Substitutions in a nanobody modelled against an SCO4402 family protein

A helical phenylalanine marked this site on an SCO4402 family protein from the Brucella/Ochrobactrum group. It shared the surface with other nonpolar side chains, acidic residues and short stretches of loop. Every structure and binding outcome described here was computed rather than measured.

The target sequence, possibly one domain of the protein, was: MINNDLKYPSMREELLRSLLELSDPEYQRNKWLPENSSNGVPESNLDYSVHFLFDDTSLSTSPEKCIGWFLKDECEAKLVFEVSQRLSDIFMKYGTELEDRDYIQLPEWVDVVRKAKFAYDAIK

The starting nanobody sequence was: EVQLQASGGGLVQAGGSLRLSCAASRSLESLNAMGWYRQAPGKQRELVASIIGDDYTRYPDSVKGRFAISRDNAENTVYLQMNSLKPEDTAVYYCNTLTPSLRIFWGQGTQVTVSS

Modelled complex:
Amino acid sequence: MINNDLKYPSMREELLRSLLELSDPEYQRNKWLPENSSNGVPESNLDYSVHFLFDDTSLSTSPEKCIGWFLKDECEAKLVFEVSQRLSDIFMKYGTELEDRDYIQLPEWVDVVRKAKFAYDAIK
Amino acid sequence: EVQLQASGGGLVQAGGSLRLSCAASRSLESLNAMGWYRQAPGKQRELVASIIGDDYTRYPDSVKGRFAISRDNAENTVYLQMNSLKPEDTAVYYCNTLTPSLRIFWGQGTQVTVSS
Repeated sequence: MINNDLKYPSMREELLRSLLELSDPEYQRNKWLPENSSNGVPESNLDYSVHFLFDDTSLSTSPEKCIGWFLKDECEAKLVFEVSQRLSDIFMKYGTELEDRDYIQLPEWVDVVRKAKFAYDAIK
Repeated sequence: EVQLQASGGGLVQAGGSLRLSCAASRSLESLNAMGWYRQAPGKQRELVASIIGDDYTRYPDSVKGRFAISRDNAENTVYLQMNSLKPEDTAVYYCNTLTPSLRIFWGQGTQVTVSS
């Protein structure tokens, strides 16, 4: 499957944005947190990426259904699924109601960042 | 909406074993994670096992090596095998699940009592 034949290329762009943000701890500290924003309003948050991966798509349960739509093959599907698995581990251990600043400080957060970077590099 | 039914509790002597079951109302493959928790009287509810995907499991030190979580996708059921039970394992045990909508659903508790 080549990029030009994907049915929903704008969803691939949204996926890449989500993965890039998840892969970048400095961006997260600077752009997700109100205390580090120039006017106290963060430019983004964890919630945008999580809802895309979990709620807006089937990426977190059945990523193979996205092949041909905005994923090219099973390798891409597996890599994105692994990002959602690391997030699920955190949500099971700590719940879904923490603030962004609390999530990005967890010891397990490094696993999310690493998996997101690997997926981003493979899909970009 | 997910309905969970926990079962398999009972009275067992110290050093014994017990297996808990948690049946889900929908396919386990449609759920992000499953977990087992316990709550003893006067204590906070604590995680004792979780499973994410097919085989990513997590346990606190208090049960590591004694408890094992597993899943059976064909039966839509998650199990907690509890070995080498101690009186301090006495608690009500609950299962829960994380769904793609980022909701956590809980089953009813099942009592485990370990006599000395």

Residues were numbered sequentially along each chain, without an antibody numbering scheme. At the start, the binder's CDR1 lay against target Phe54, Ser60 and Met92, CDR2 covered the helix from Gln85 to Asp89, and CDR3 reached Val50, Phe54, Ser88, Phe91 and Thr96. Each trial modified the current lead, the best design up to that point, and was compared with it.

Predicted affinity following p.Arg58Asn in CDR2 turned out higher. The arginine had formed salt bridges with target Asp89 and Glu108, but had also stood near the positive charge of Lys93. Asparagine made a hydrogen bond to Asp89, and binder Tyr56 gained contact with target Gln85. Relief from repulsion may have outweighed the lost salt bridges. This variant became the current lead.

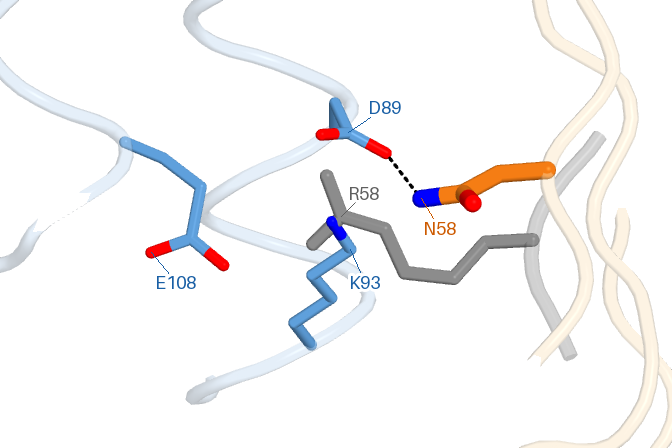
The p.Arg58Asn substitution is shown with target Asp89, Lys93 and Glu108, with the old side chain gray, the new one orange and target residues blue. The close-ups each come from a single predicted structure, whose polar contacts are dashed; only those that persist from model to model count as bonds in the text.

The interface after p.Leu31Phe and p.Asn32Leu in CDR1, together with p.Asn58Arg, was predicted to be far less stable. Binder Leu31 had only grazed target Thr61, whereas Asn32 had rested on Phe54 and hydrogen-bonded to Ser60. The variant could not be placed reliably on the target. It restored the less favored arginine, but the loss could not be apportioned among the substitutions.

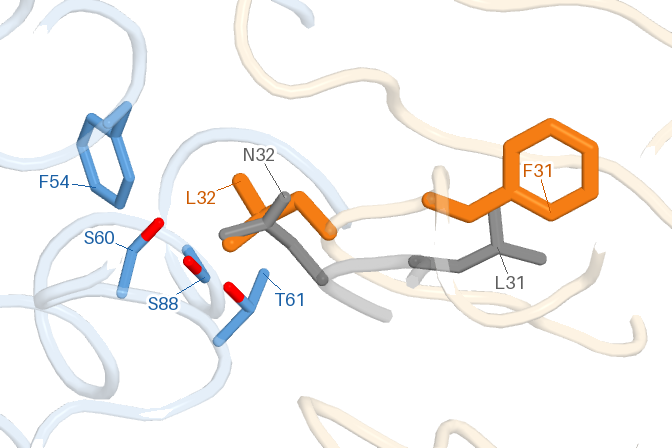
The p.Asn32Leu and p.Leu31Phe substitutions are shown with target Phe54, Ser60, Thr61 and Ser88.

The computed verdict on p.Leu102Asp in CDR3 was strongly detrimental. The leucine had lain against target Val50, Phe54 and Phe91, with its backbone hydrogen-bonded to Thr96. No dependable binding arrangement emerged for aspartate. A short, negatively charged side chain probably paid heavily for shedding water in this nonpolar patch, which also had acidic neighbors.

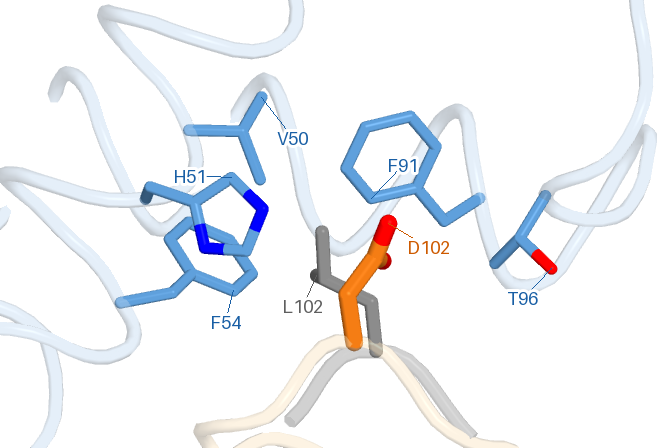
The p.Leu102Asp substitution is shown with target Val50, His51, Phe54, Phe91 and Thr96.

Expected affinity following p.Leu102Ile was essentially unchanged. Isoleucine kept the contacts with target Val50, Phe54 and Phe91, added His51, and leaned on Thr96 in place of the backbone hydrogen bond. Binder Tyr56 lost its contact with target Gln85. The patch apparently accepted either branching pattern, and the current lead retained leucine.

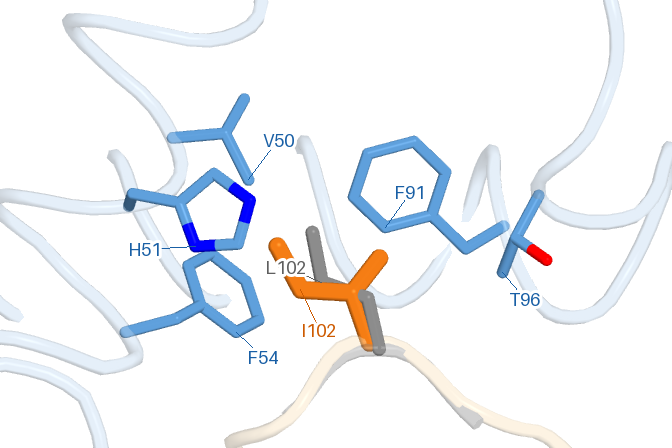
The p.Leu102Ile substitution is shown with target Val50, His51, Phe54, Phe91 and Thr96.

With p.Ser30Asn and p.Ala33Lys in CDR1 and p.Asn58Asp in CDR2, the modelled interface was much less stable, and its geometry was uncertain. Binder Ser30 had been marginal, while Ala33 had touched target Met92 and Asn58 had bonded to Asp89. Lysine could have crowded the methionine and aspartate could have repelled Asp89, but neither effect was isolated.

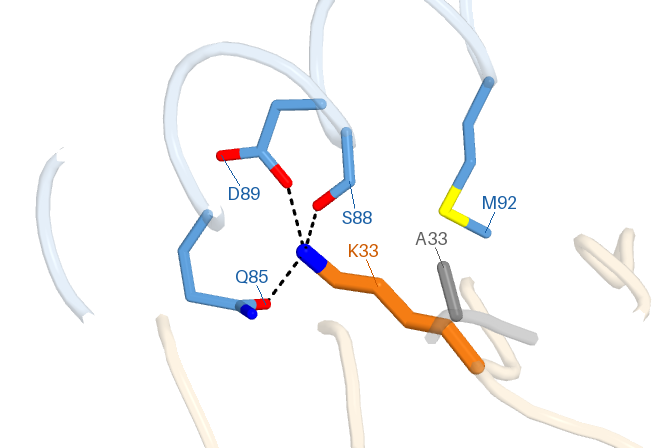
The p.Ala33Lys substitution is shown with target Gln85, Ser88, Asp89 and Met92.

The p.Asn32Phe variant was judged highly detrimental to predicted binding. The asparagine's contact with target Phe54 and hydrogen bond to Ser60 gave way to a complex with no trustworthy orientation. Although neighboring aromatic rings can pack well, the space here was probably too small for a second ring.

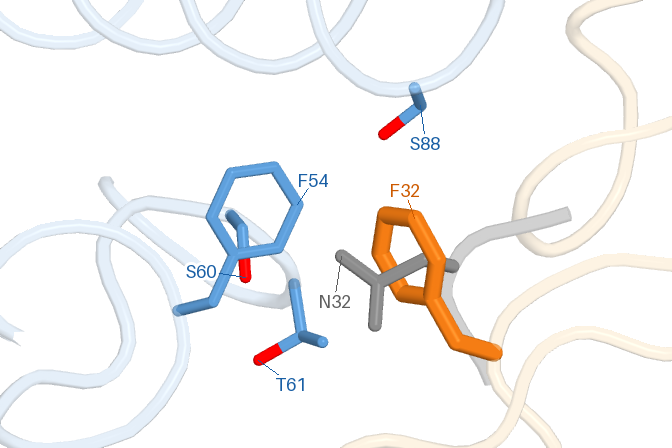
The p.Asn32Phe substitution is shown with target Phe54, Ser60, Thr61 and Ser88.

Predicted affinity following p.Ser101Arg in CDR3 turned out lower. Serine had scarcely reached target Asp55, and arginine formed a salt bridge with it, so the contacts alone did not explain the decline. A salt bridge at the edge of an interface may fail to repay the cost of desolvating and immobilizing a long side chain.

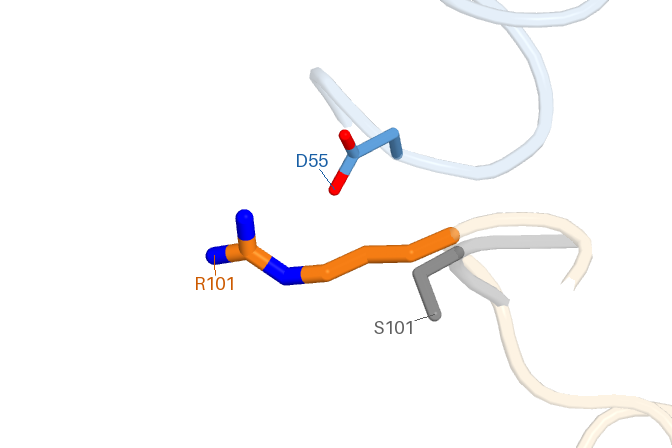
The p.Ser101Arg substitution is shown with target Asp55.

The interface after p.Pro100Leu in CDR3 was computed to be less stable. Proline had brushed target Phe54, Asp55 and Thr61, and leucine added only a glancing contact with Ser60. Binder Asn32 gained a hydrogen bond to target Ser88. Because proline restricts the backbone, its removal may have loosened the loop for little return in packing.

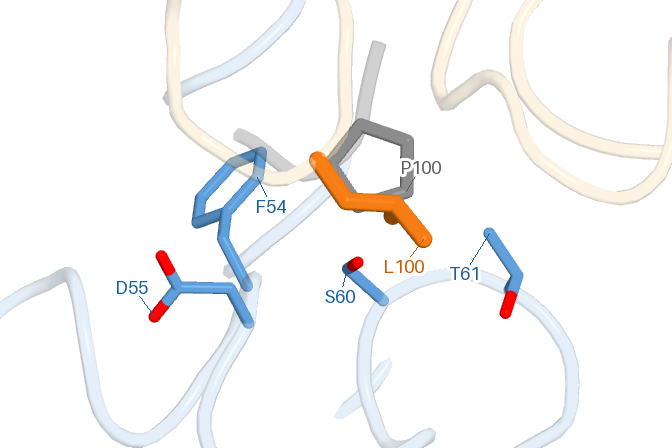
The p.Pro100Leu substitution is shown with target Phe54, Asp55, Ser60 and Thr61.

For p.Leu98Phe in CDR3, the predicted effect was severely detrimental. Leucine had fitted against target Ser88 and Phe91, and the ring reached Phe54, Met92 and Thr96 as well. However, binder Leu102 lost both its contact with Phe91 and its backbone bond to Thr96, while binder Tyr56 exchanged contact with Gln85 for a hydrogen bond to Asp89. The larger residue seemed to gain its contacts by displacing a neighbor.

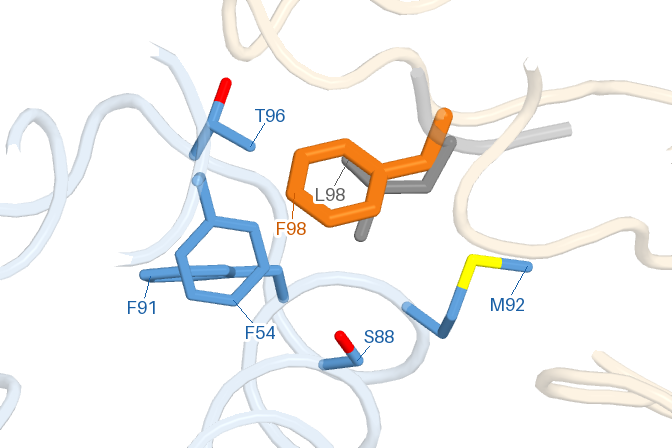
The p.Leu98Phe substitution is shown with target Phe54, Ser88, Phe91, Met92 and Thr96.

Modelled affinity following p.Ser30Thr remained about the same. Both side chains made only faint contact with target Thr61, and binder Tyr56 lost its contact with target Gln85. An extra methyl group at the periphery presumably had little to act on, and the substitution was not carried forward.

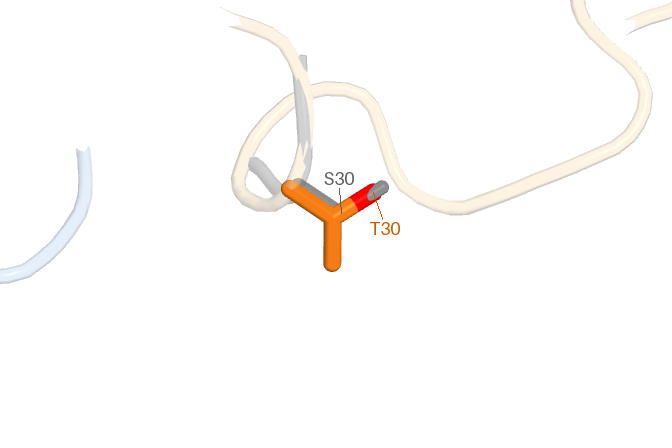
The p.Ser30Thr substitution is shown, with no target residue near enough to be drawn.

The interface after p.Ala33Leu was expected to be far less stable. Leucine kept the alanine's contact with target Met92 and added Ser88. Binder Asn32 gained hydrogen bonds to target Ser88 and the Ser60 backbone, but binder Ile52 left Ser88 and Asp89 and met Phe81. The added bulk appeared to push CDR2 out of its seat on the helix.

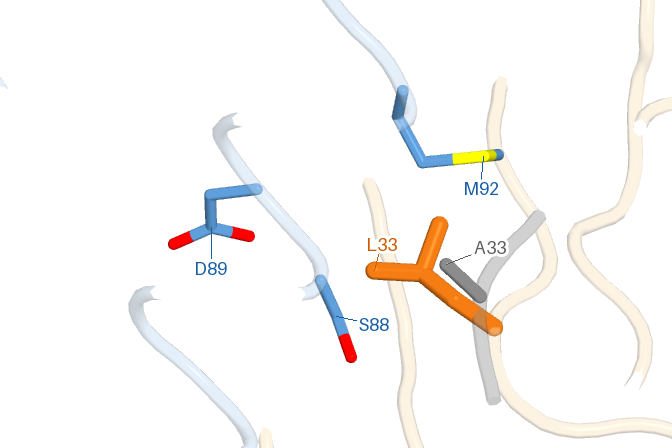
The p.Ala33Leu substitution is shown with target Ser88, Asp89 and Met92.

The combination of p.Asn32Arg, p.Ala33Leu and p.Leu102Trp received a strongly detrimental computed verdict. It enlarged the binder residues that had met target Phe54, Met92 and the patch around Phe91, and no credible complex was obtained. Leu33 had already been costly alone, so the result said little about the arginine or tryptophan individually.

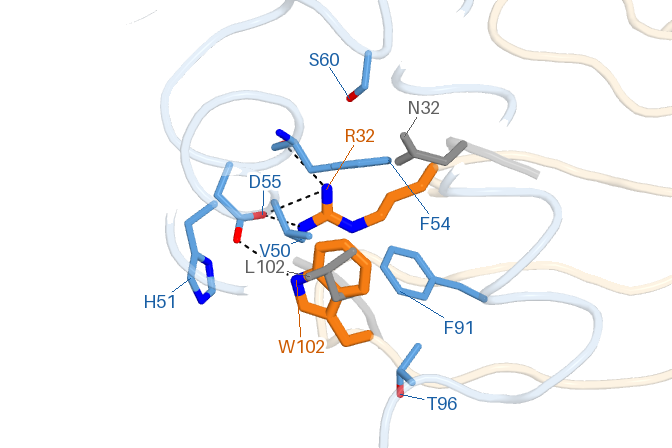
The p.Leu102Trp and p.Asn32Arg substitutions are shown with target Val50, His51, Phe54, Asp55, Ser60, Phe91 and Thr96.

Predicted affinity following p.Ala33Trp was much lower. Tryptophan retained contact with target Met92, reached Ser88 and hydrogen-bonded to Asp89. Yet binder Ile52 again shifted from Ser88 and Asp89 toward Phe81, and binder Asn32 gained the same bonds as in the leucine variant. That two such different side chains produced the same rearrangement pointed to size as the likely problem.

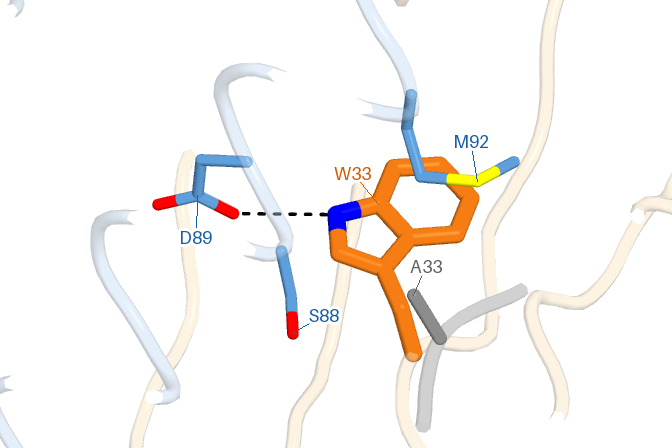
The p.Ala33Trp substitution is shown with target Ser88, Asp89 and Met92.

The modelled interface after p.Asn32Val was more stable. Valine gave up the hydrogen bond to target Ser60 but packed against both that residue and Phe54. A compact nonpolar side chain plausibly suited the neighboring ring without the crowding inferred for phenylalanine. This variant, carrying Val32 and Asn58, became the current lead.

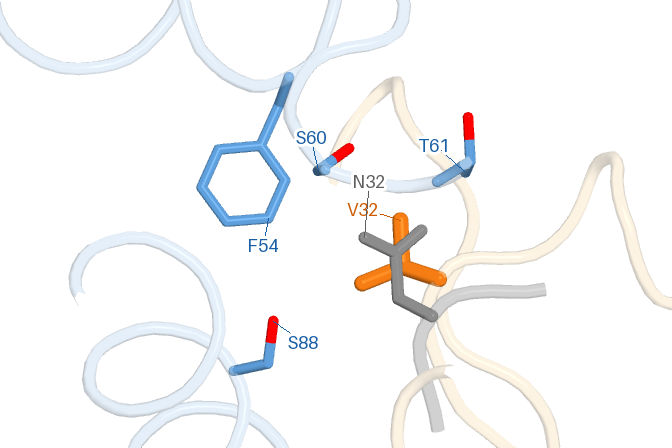
The p.Asn32Val substitution is shown with target Phe54, Ser60, Thr61 and Ser88.

Together, p.Leu31Tyr, p.Tyr56Lys and p.Pro100Ala were predicted to be highly detrimental. Binder positions 31 and 100 remained marginal contacts. In CDR2, Tyr56 had lain against target Gln85 and Arg86 and hydrogen-bonded to Arg86 and Asp89, whereas lysine kept only Gln85 and brought a positive charge near Arg86. This was the most visible damage, although losing the proline may also have contributed.

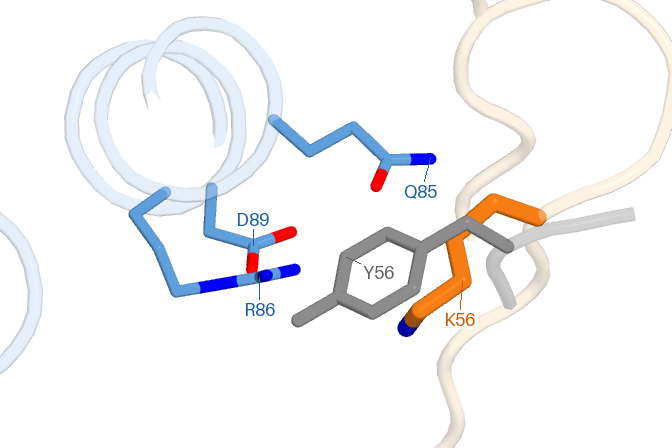
The p.Tyr56Lys substitution is shown with target Gln85, Arg86 and Asp89.

Expected affinity following p.Ala33Phe, p.Tyr56Gly and p.Ser101Val fell sharply, and the binder had no well-defined position on the target. Glycine removed the side chain that had engaged target Gln85, Arg86 and Asp89, phenylalanine put bulk beside Met92, and valine replaced a serine that barely reached Asp55. The first two were plausible causes, but their effects could not be separated.

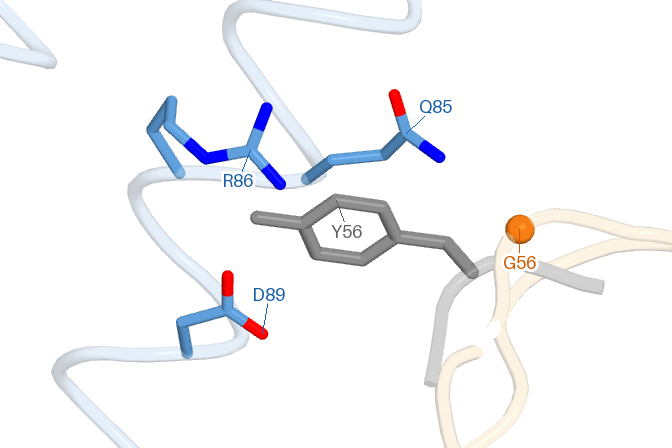
The p.Tyr56Gly substitution is shown with target Gln85, Arg86 and Asp89.

The interface after p.Leu102Arg was predicted to be about as stable as before. Arginine preserved the contacts with target Phe54 and Phe91 and the backbone bond to Thr96, while adding contact with Val50 and salt bridges to Asp47 and Asp55. Unlike aspartate, it could probably lay a hydrocarbon stem across the patch and deliver a complementary charge beyond it. With no clear gain, the current lead kept leucine.

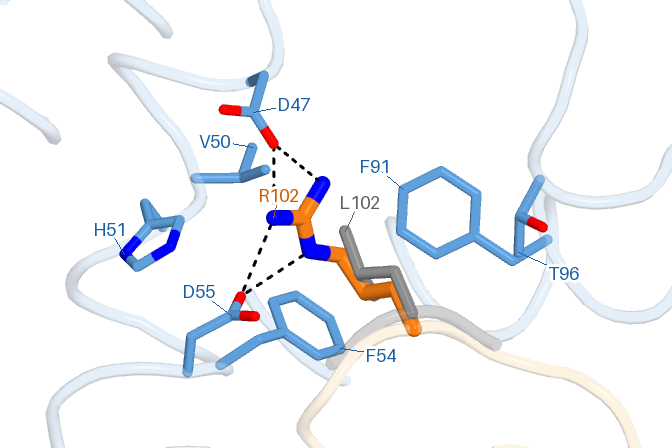
The p.Leu102Arg substitution is shown with target Asp47, Val50, His51, Phe54, Asp55, Phe91 and Thr96.

The computed verdict on p.Asp54Glu in CDR2, with p.Leu102Val and p.Ile104Leu in CDR3, was beneficial. Binder position 54 made no persistent target contact in either form, and Leu104 rested on target Thr96 as isoleucine had. Val102 lacked the backbone bond to Thr96 but packed against Val50, Phe54, Phe91 and Thr96. A closer CDR3 fit was a possible explanation, though no substitution could be credited alone. All three were carried forward.

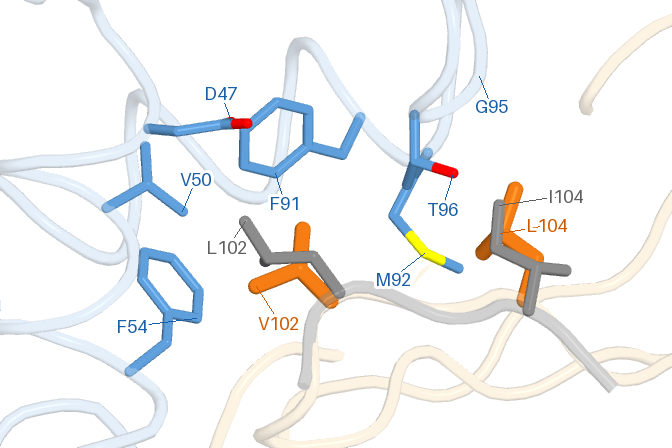
The p.Leu102Val and p.Ile104Leu substitutions are shown with target Asp47, Val50, Phe54, Phe91, Met92, Gly95 and Thr96.

This variant was the best design overall, differing from the start by p.Asn32Val, p.Asp54Glu, p.Arg58Asn, p.Leu102Val and p.Ile104Leu. Its interface was modelled with confidence, and its predicted binding was far better than that of the starting nanobody.

The final sequence was: EVQLQASGGGLVQAGGSLRLSCAASRSLESLVAMGWYRQAPGKQRELVASIIGEDYTNYPDSVKGRFAISRDNAENTVYLQMNSLKPEDTAVYYCNTLTPSVRLFWGQGTQVTVSS

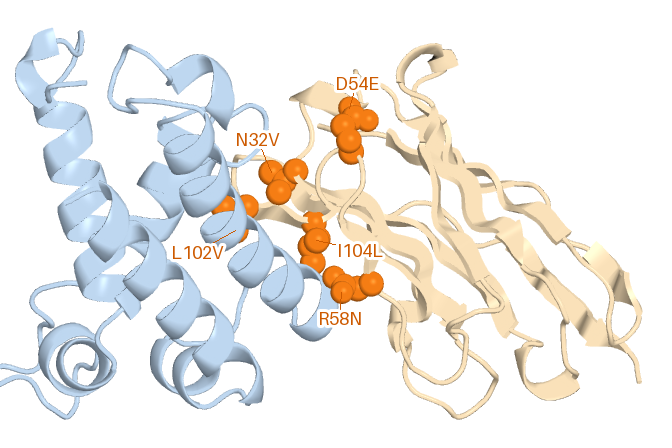
The whole final complex is shown with the target pale blue, the binder pale orange and side chains that differ from the start as orange spheres.

The predictions favored modestly sized nonpolar side chains over target Val50, Phe54, Phe91, Met92 and Thr96. The binder supplied valine at 32, alanine at 33, leucine at 98, valine at 102 and leucine at 104. Position 102 was fairly accommodating, with leucine, isoleucine and arginine performing alike. Along the target helix from Gln85 to Asp89, the favored design used Ile52 for packing, Tyr56 for packing and hydrogen bonds, and neutral Asn58 for a bond to Asp89. Binder Pro100 appeared worth keeping and made a backbone hydrogen bond with target Asp55 in the final model, while framework Tyr37, never varied, bonded to the Met92 backbone.

The predictions disfavored aromatic bulk at binder positions 32 and 98, large side chains at 33, aspartate at 102, leucine at 100, and arginine at 58 or 101. Replacing Tyr56 also looked risky, although it was tested only in combinations. In these models, added contacts and salt bridges were unreliable guides to improvement, and the target generally favored side chains that filled the available space without displacing their neighbors.